The target was the ribonuclease P protein component from a Planctomycetota bacterium.

Target sequence: METKKAIAGTGRTSANRLRPIERIQTSNEFEKVKRHGKRHRTDCLRINYLPTDREFSRLGLVVSRRHGNAVARNRIKRLIREAFRLTKNDLPCIYDIVLLPAGEPCELDEYLVTLRLFAAGLEPGQRSGGNRGAETSTD

Starting minibinder: MSEEERAEAEYLLRIAKLVPRDFRRAYRRSLRESSDPRRVRRKFERLARKILRVFGRAPEAGREAARFFAAIFA

Every structure and binding effect here was computed, and none was measured.

## Lys43 and Lys50

Lysine 43 to aspartate with lysine 50 to valine, binder against the target: a large predicted regression from the starting design, our first incumbent. Both sat on the binder's second helix, where Lys43 formed a salt bridge with target Glu110 and Lys50 grazed target Leu117. The mutant had no reliable pose. An acid facing Glu110 plausibly turned attraction into repulsion, though the valine may have contributed.

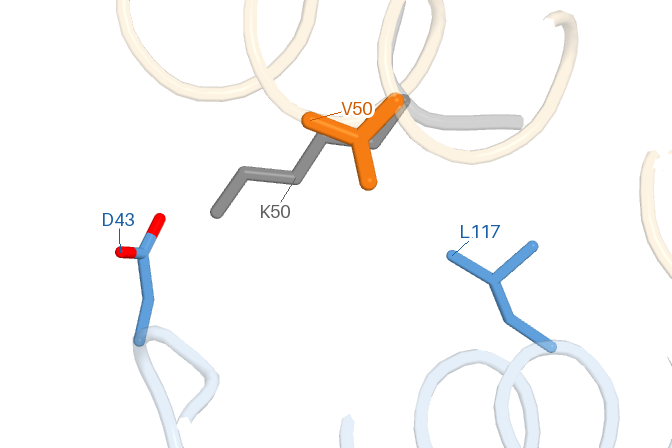
Lysine 50 to valine, overlaid on the earlier pose near target Asp43 and Leu117, with the old side chain gray, the new one orange and target residues blue. Only one of the repeated predictions is pictured each time, with dashes for its possible hydrogen bonds; the text counts only contacts that most of the models share.

## Phe23 and Lys50

Think of phenylalanine 23 to lysine plus lysine 50 to methionine as a major downgrade to predicted binding. Phe23, on the first helix, had only brushed target Val113, as Lys50 had Leu117. Such light contacts did little to explain why the mutant could not be placed confidently, although the ring may have supported the binder's own fold.

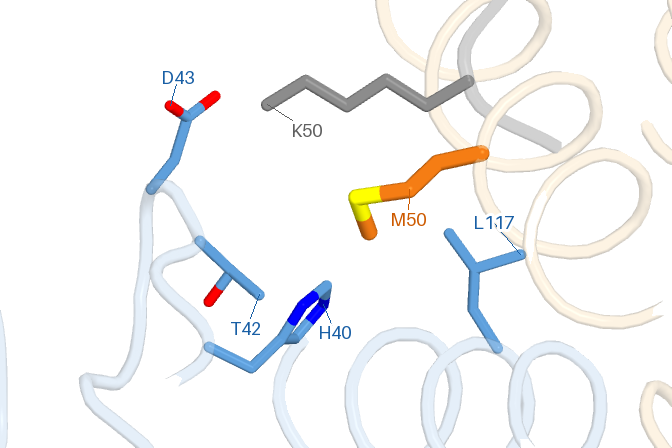
Lysine 50 to methionine, overlaid on the earlier pose near target His40, Thr42, Asp43 and Leu117.

## Arg29 and Leu47

Note that arginine 29 to histidine with leucine 47 to glutamate was expected to weaken the complex severely. Binder Arg29 had rested against target Glu107 and paired with Asp109, while Leu47 covered target Val113. No dependable pose emerged. Histidine is shorter and mostly neutral, and glutamate is a poor partner for valine, so either could have been responsible.

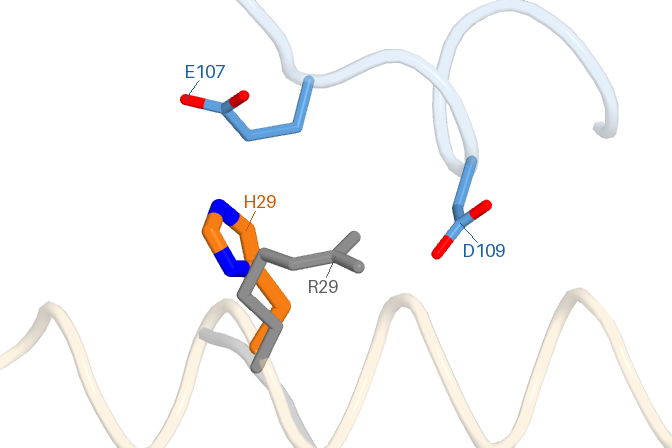
Arginine 29 to histidine, overlaid on the earlier pose near target Glu107 and Asp109.

## Leu18 and Ile51

Leucine 18 to arginine with isoleucine 51 to arginine was a steep predicted regression from the incumbent. Binder Leu18 had lain against target Arg116, and Ile51 against target Leu117. The binding mode became uncertain, perhaps because one new positive charge faced another arginine and the other faced a greasy surface.

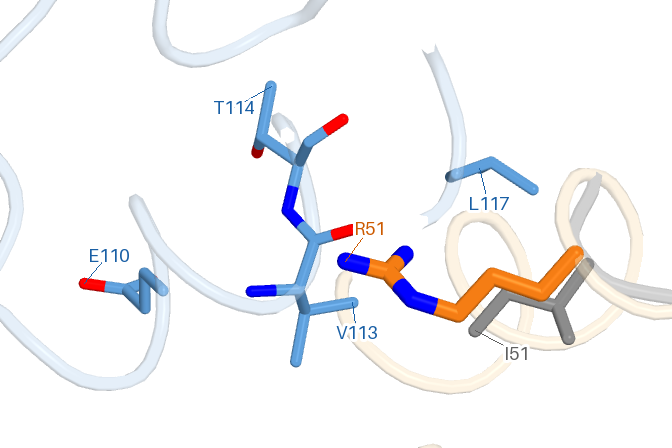
Isoleucine 51 to arginine, overlaid on the earlier pose near target Glu110, Val113, Thr114 and Leu117.

## Ile15 and Leu47

Think of isoleucine 15 to serine plus leucine 47 to isoleucine as a big downgrade to modelled binding. Binder Ile15 had packed against target Asp90 and Arg116, and Leu47 against Val113. The mutant found no convincing pose. Serine probably offered too little packing surface, but isoleucine's different branching could also have spoiled the fit.

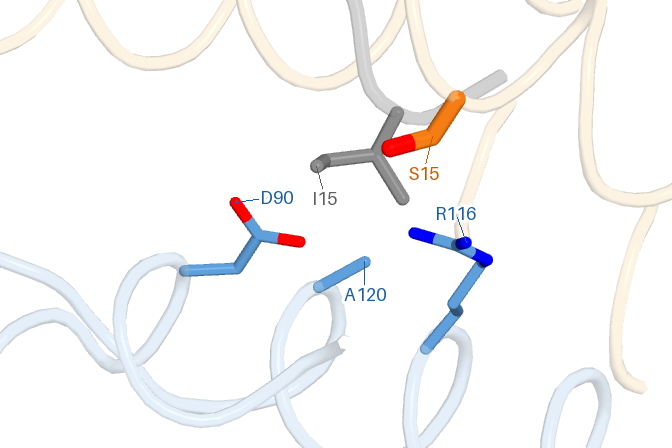
Isoleucine 15 to serine, with target Asp90, Arg116 and Ala120.

## Leu47 and Val54

Leucine 47 to tyrosine with valine 54 to methionine was expected to weaken the complex greatly. These second-helix residues had met a nonpolar stripe on the target, Leu47 at Val113 and Val54 at Leu117 and Ala120. Both replacements were larger and may have crowded it, though with no trustworthy pose that remained a guess.

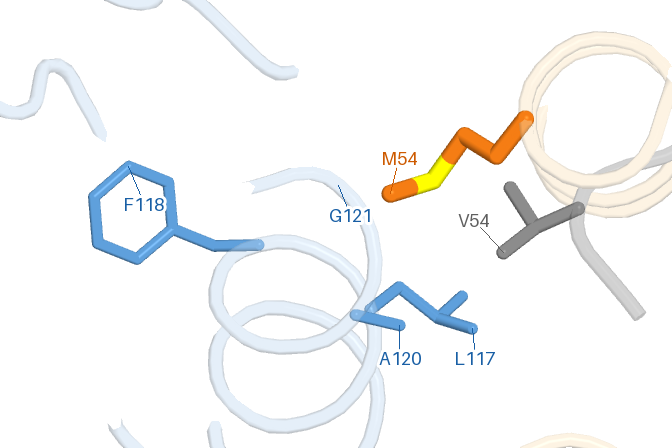
Valine 54 to methionine, with target Leu117, Phe118, Ala120 and Gly121.

## Glu3 and Phe69

Glutamate 3 to proline with phenylalanine 69 to glutamate, binder against the target: a predicted improvement on the incumbent. Neither position, on the first and third helices respectively, contacted the target steadily before or after. Elsewhere, binder Tyr11 traded hydrogen bonds with the backbone of target Asp90 and Ala119 for one with that of Arg116, and settled against Ala119 and Ala120. Binder Leu12 left Ala120. Any benefit was presumably indirect, and both edits were carried forward.

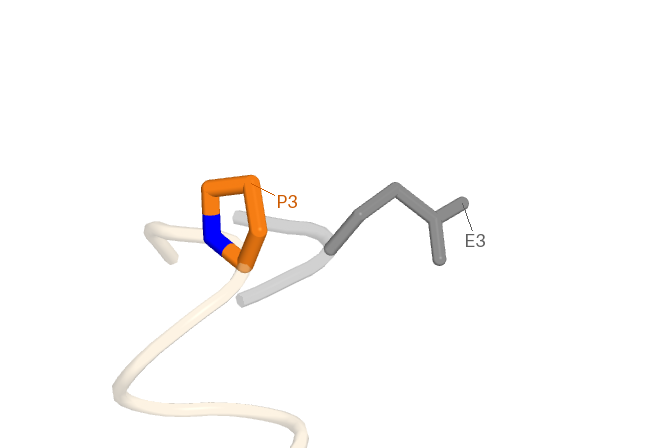
Glutamate 3 to proline, with the old binder overlaid on the new pose and no target residue close enough to draw.

## Tyr11

Think of tyrosine 11 to tryptophan as a downgrade to predicted binding. The larger ring still packed against target Asp90, Ala119 and Ala120, reached Pro92, Arg127 and Arg132, and moved its hydrogen bond from the backbone of Arg116 to that of Asp90. Binder Ile15, Leu18 and Asp22 gained packing too, but Val19 and Ile51 came off target Val113. The extra bulk may have shifted the binder away from that nonpolar anchor.

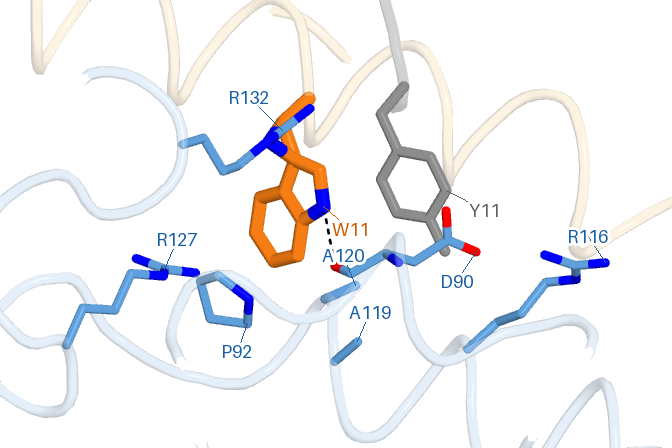
Tyrosine 11 to tryptophan, with target Asp90, Pro92, Arg116, Ala119, Ala120, Arg127 and Arg132.

## Arg57

Note that arginine 57 to glutamate was expected to weaken the complex sharply. Arg57, on the binder's second helix, had hydrogen-bonded to the backbone of target Ala120, and this edit alone left the pose unresolved. Arginine can donate to a backbone carbonyl whereas charged glutamate cannot, and nearby target Glu123 may have added repulsion.

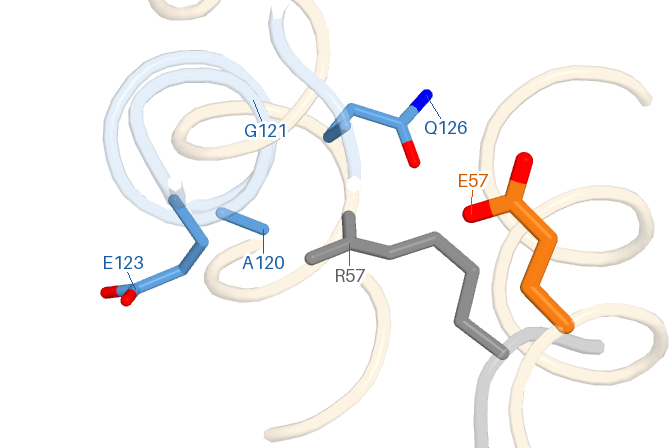
Arginine 57 to glutamate, overlaid on the earlier pose near target Ala120, Gly121, Glu123 and Gln126.

## Asp22

Aspartate 22 to glutamate was a large predicted regression from the incumbent. Binder Asp22 had sat against target Asp109 despite their like charges, and in the starting design it had paired with target Arg116. The mutant could not be positioned reliably. Since the charge was unchanged, the likely problem was length in a tight spot beside another acid.

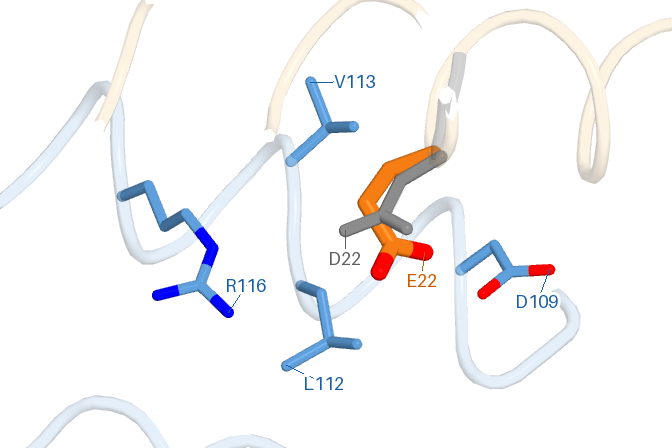
Aspartate 22 to glutamate, overlaid on the earlier pose near target Asp109, Leu112, Val113 and Arg116.

## Phe23 and Leu47

Think of phenylalanine 23 to tyrosine plus leucine 47 to phenylalanine as a major downgrade to computed binding. Binder Tyr23 still skimmed target Val113, and Phe47 touched Glu110 as well as Val113. Binder Leu12 and Phe44 gained packing on target Ala120 and Glu110 respectively, while binder Lys43 left target Asp43. These contacts did not account for so large a drop.

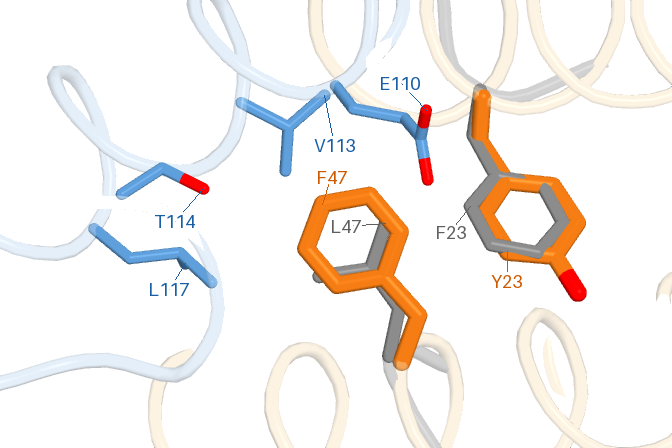
Leucine 47 to phenylalanine and phenylalanine 23 to tyrosine, with the old binder overlaid on the new pose near target Glu110, Val113, Thr114 and Leu117.

## Ser30

Serine 30 to arginine was expected to strengthen the complex. The serine, on the binder's first helix, had made no lasting contact, whereas arginine reached the backbone of target Pro105 and formed a salt bridge with Glu110. Binder Arg29 now paired with target Asp109 and Glu110, and Leu18 packed against Arg116. Binder Arg25 lost its bridge to Asp109, but like-charge approaches between binder Asp22 and target Asp109, and binder Arg29 and target Arg75, also disappeared. A long cation evidently suited this acidic patch, and the mutant became the incumbent.

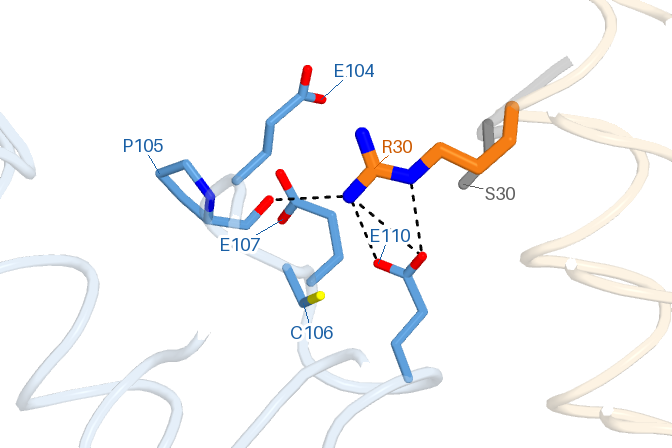
Serine 30 to arginine, with target Glu104, Pro105, Cys106, Glu107 and Glu110.

## Glu4 and Phe44

Glutamate 4 to serine with phenylalanine 44 to histidine, binder against the target: essentially no predicted change from the incumbent. Ser4 only grazed target Pro124, where glutamate had packed, and His44 gave up the ring's faint touch on target Glu110. Both contacts appeared dispensable, and neither edit was kept.

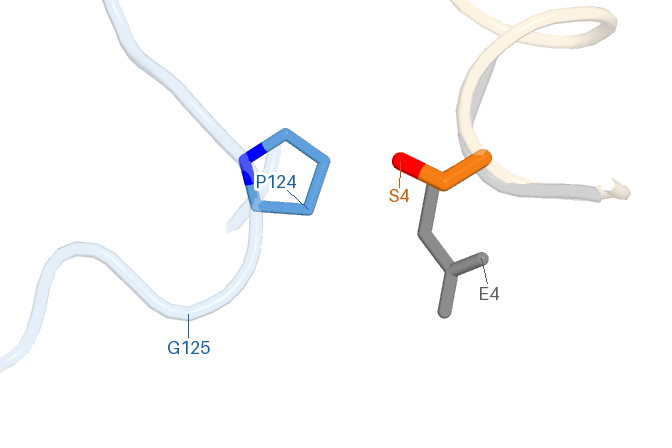
Glutamate 4 to serine, with target Pro124 and Gly125.

## Glu4 and Phe23

Think of glutamate 4 to arginine plus phenylalanine 23 to leucine as a severe downgrade to predicted binding. Binder Glu4 had leaned on target Pro124 and Phe23 had brushed Val113, but the mutant had no credible pose. Position 4 had tolerated serine, while every mutant replacing Phe23 had fared badly. That pointed toward Phe23 without excluding the new charge.

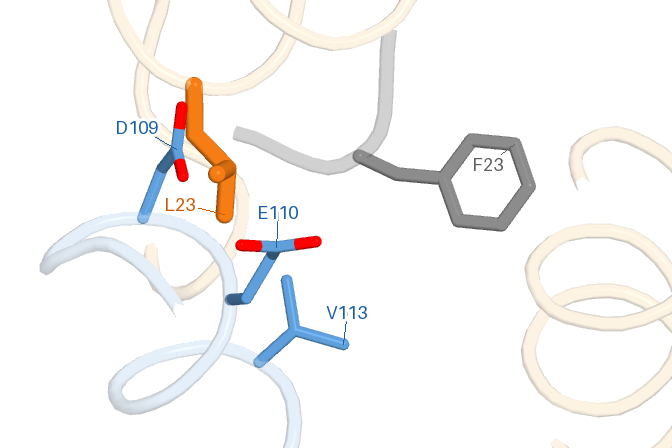
Phenylalanine 23 to leucine, overlaid on the earlier pose near target Asp109, Glu110 and Val113.

## Ile15 and Pro20

Note that isoleucine 15 to methionine with proline 20 to leucine was expected to strengthen the complex. In the incumbent, Ile15 packed only against target Arg116, while methionine also reached Asp90. Position 20 stayed off the interface. Binder Leu12 and Leu47 gained packing on target Ala120 and Val113 respectively, and Tyr11 moved its hydrogen bond from the backbone of Arg116 to that of Asp90. Tyr11 also left target Ala119, and binder Glu4 left Pro124. Methionine's reach or a more regular first helix without the proline could have helped, and both edits were kept.

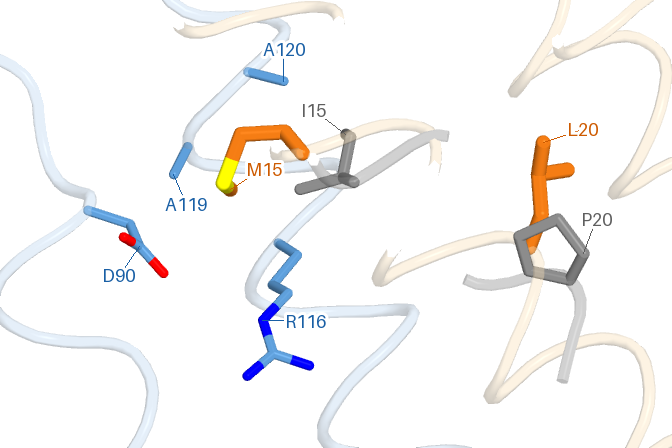
Isoleucine 15 to methionine and proline 20 to leucine, with target Asp90, Arg116, Ala119 and Ala120.

## Leu12 and Ile51

Leucine 12 to lysine with isoleucine 51 to glycine was a predicted regression from the incumbent. Binder Lys12 replaced packing on target Ala120 with a hydrogen bond to its backbone, while Arg57 lost its own bond there. Gly51 hardly reached target Leu117. Binder Lys50 moved onto Leu117 and Lys43 paired with target Glu110, but these gains apparently did not offset the lost nonpolar cover.

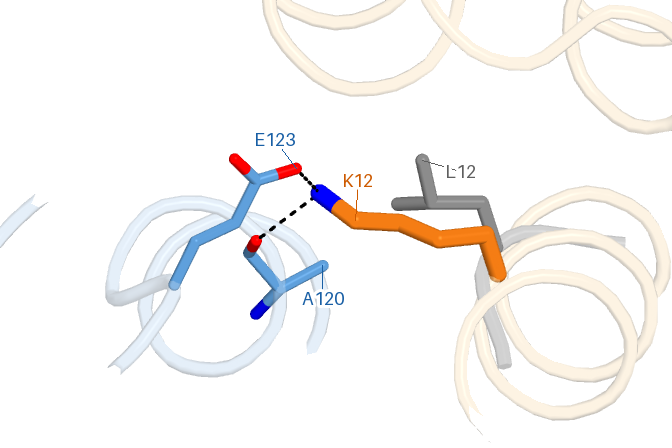
Leucine 12 to lysine, with target Ala120 and Glu123.

## Gly56

Think of glycine 56 to arginine as a neutral edit for predicted binding. Neither residue at this second-helix position held a steady contact with the target, so the added charge seemed to have no partner. The incumbent stayed.

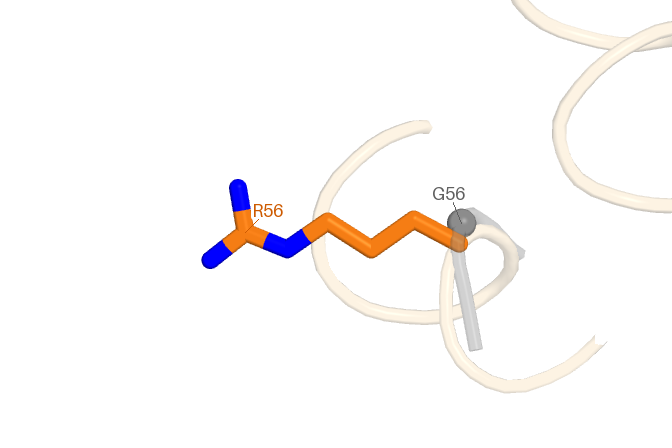
Glycine 56 to arginine, with no target residue close enough to draw.

## What this target wants

The best design carried glutamate 3 to proline, isoleucine 15 to methionine, proline 20 to leucine, serine 30 to arginine and phenylalanine 69 to glutamate. It had a confidently modelled interface and was predicted to bind far better than the start.

Final sequence: MSPEERAEAEYLLRMAKLVLRDFRRAYRRRLRESSDPRRVRRKFERLARKILRVFGRAPEAGREAARFEAAIFA

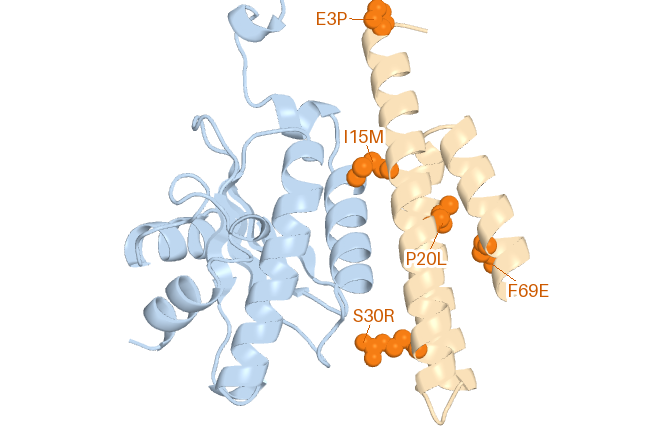
The final complex, with the target pale blue, the binder pale orange and side chains that differ from the start as orange spheres.

The predictions favored nonpolar cover for target Val113, Leu117 and Ala120, supplied by binder Leu12, Leu47, Ile51, Val54 and Phe55. Around target Asp90 and Arg116 they favored tyrosine at binder position 11 and hydrophobic side chains at Met15, Leu18 and Val19, with salt bridges from Arg14 to Asp90 and from the short Asp22 to Arg116.

Target Asp109 and Glu110 called for long positive side chains at binder positions 29 and 30, the latter being the one gain traced to a single edit. At the other end, binder Arg57 supplied a donor for the backbone of target Ala120, and Glu8 paired with target Arg127.

The clearest things to avoid were tryptophan at binder position 11 and glutamate at 22 or 57, each tested alone. Replacing Phe23, Leu47, Ile51 or Lys50 also always went with weaker predicted binding, though only in paired edits. Extra contacts were no guarantee of progress, and the predictions favored adding them where charge and size matched the target without disturbing the nonpolar center.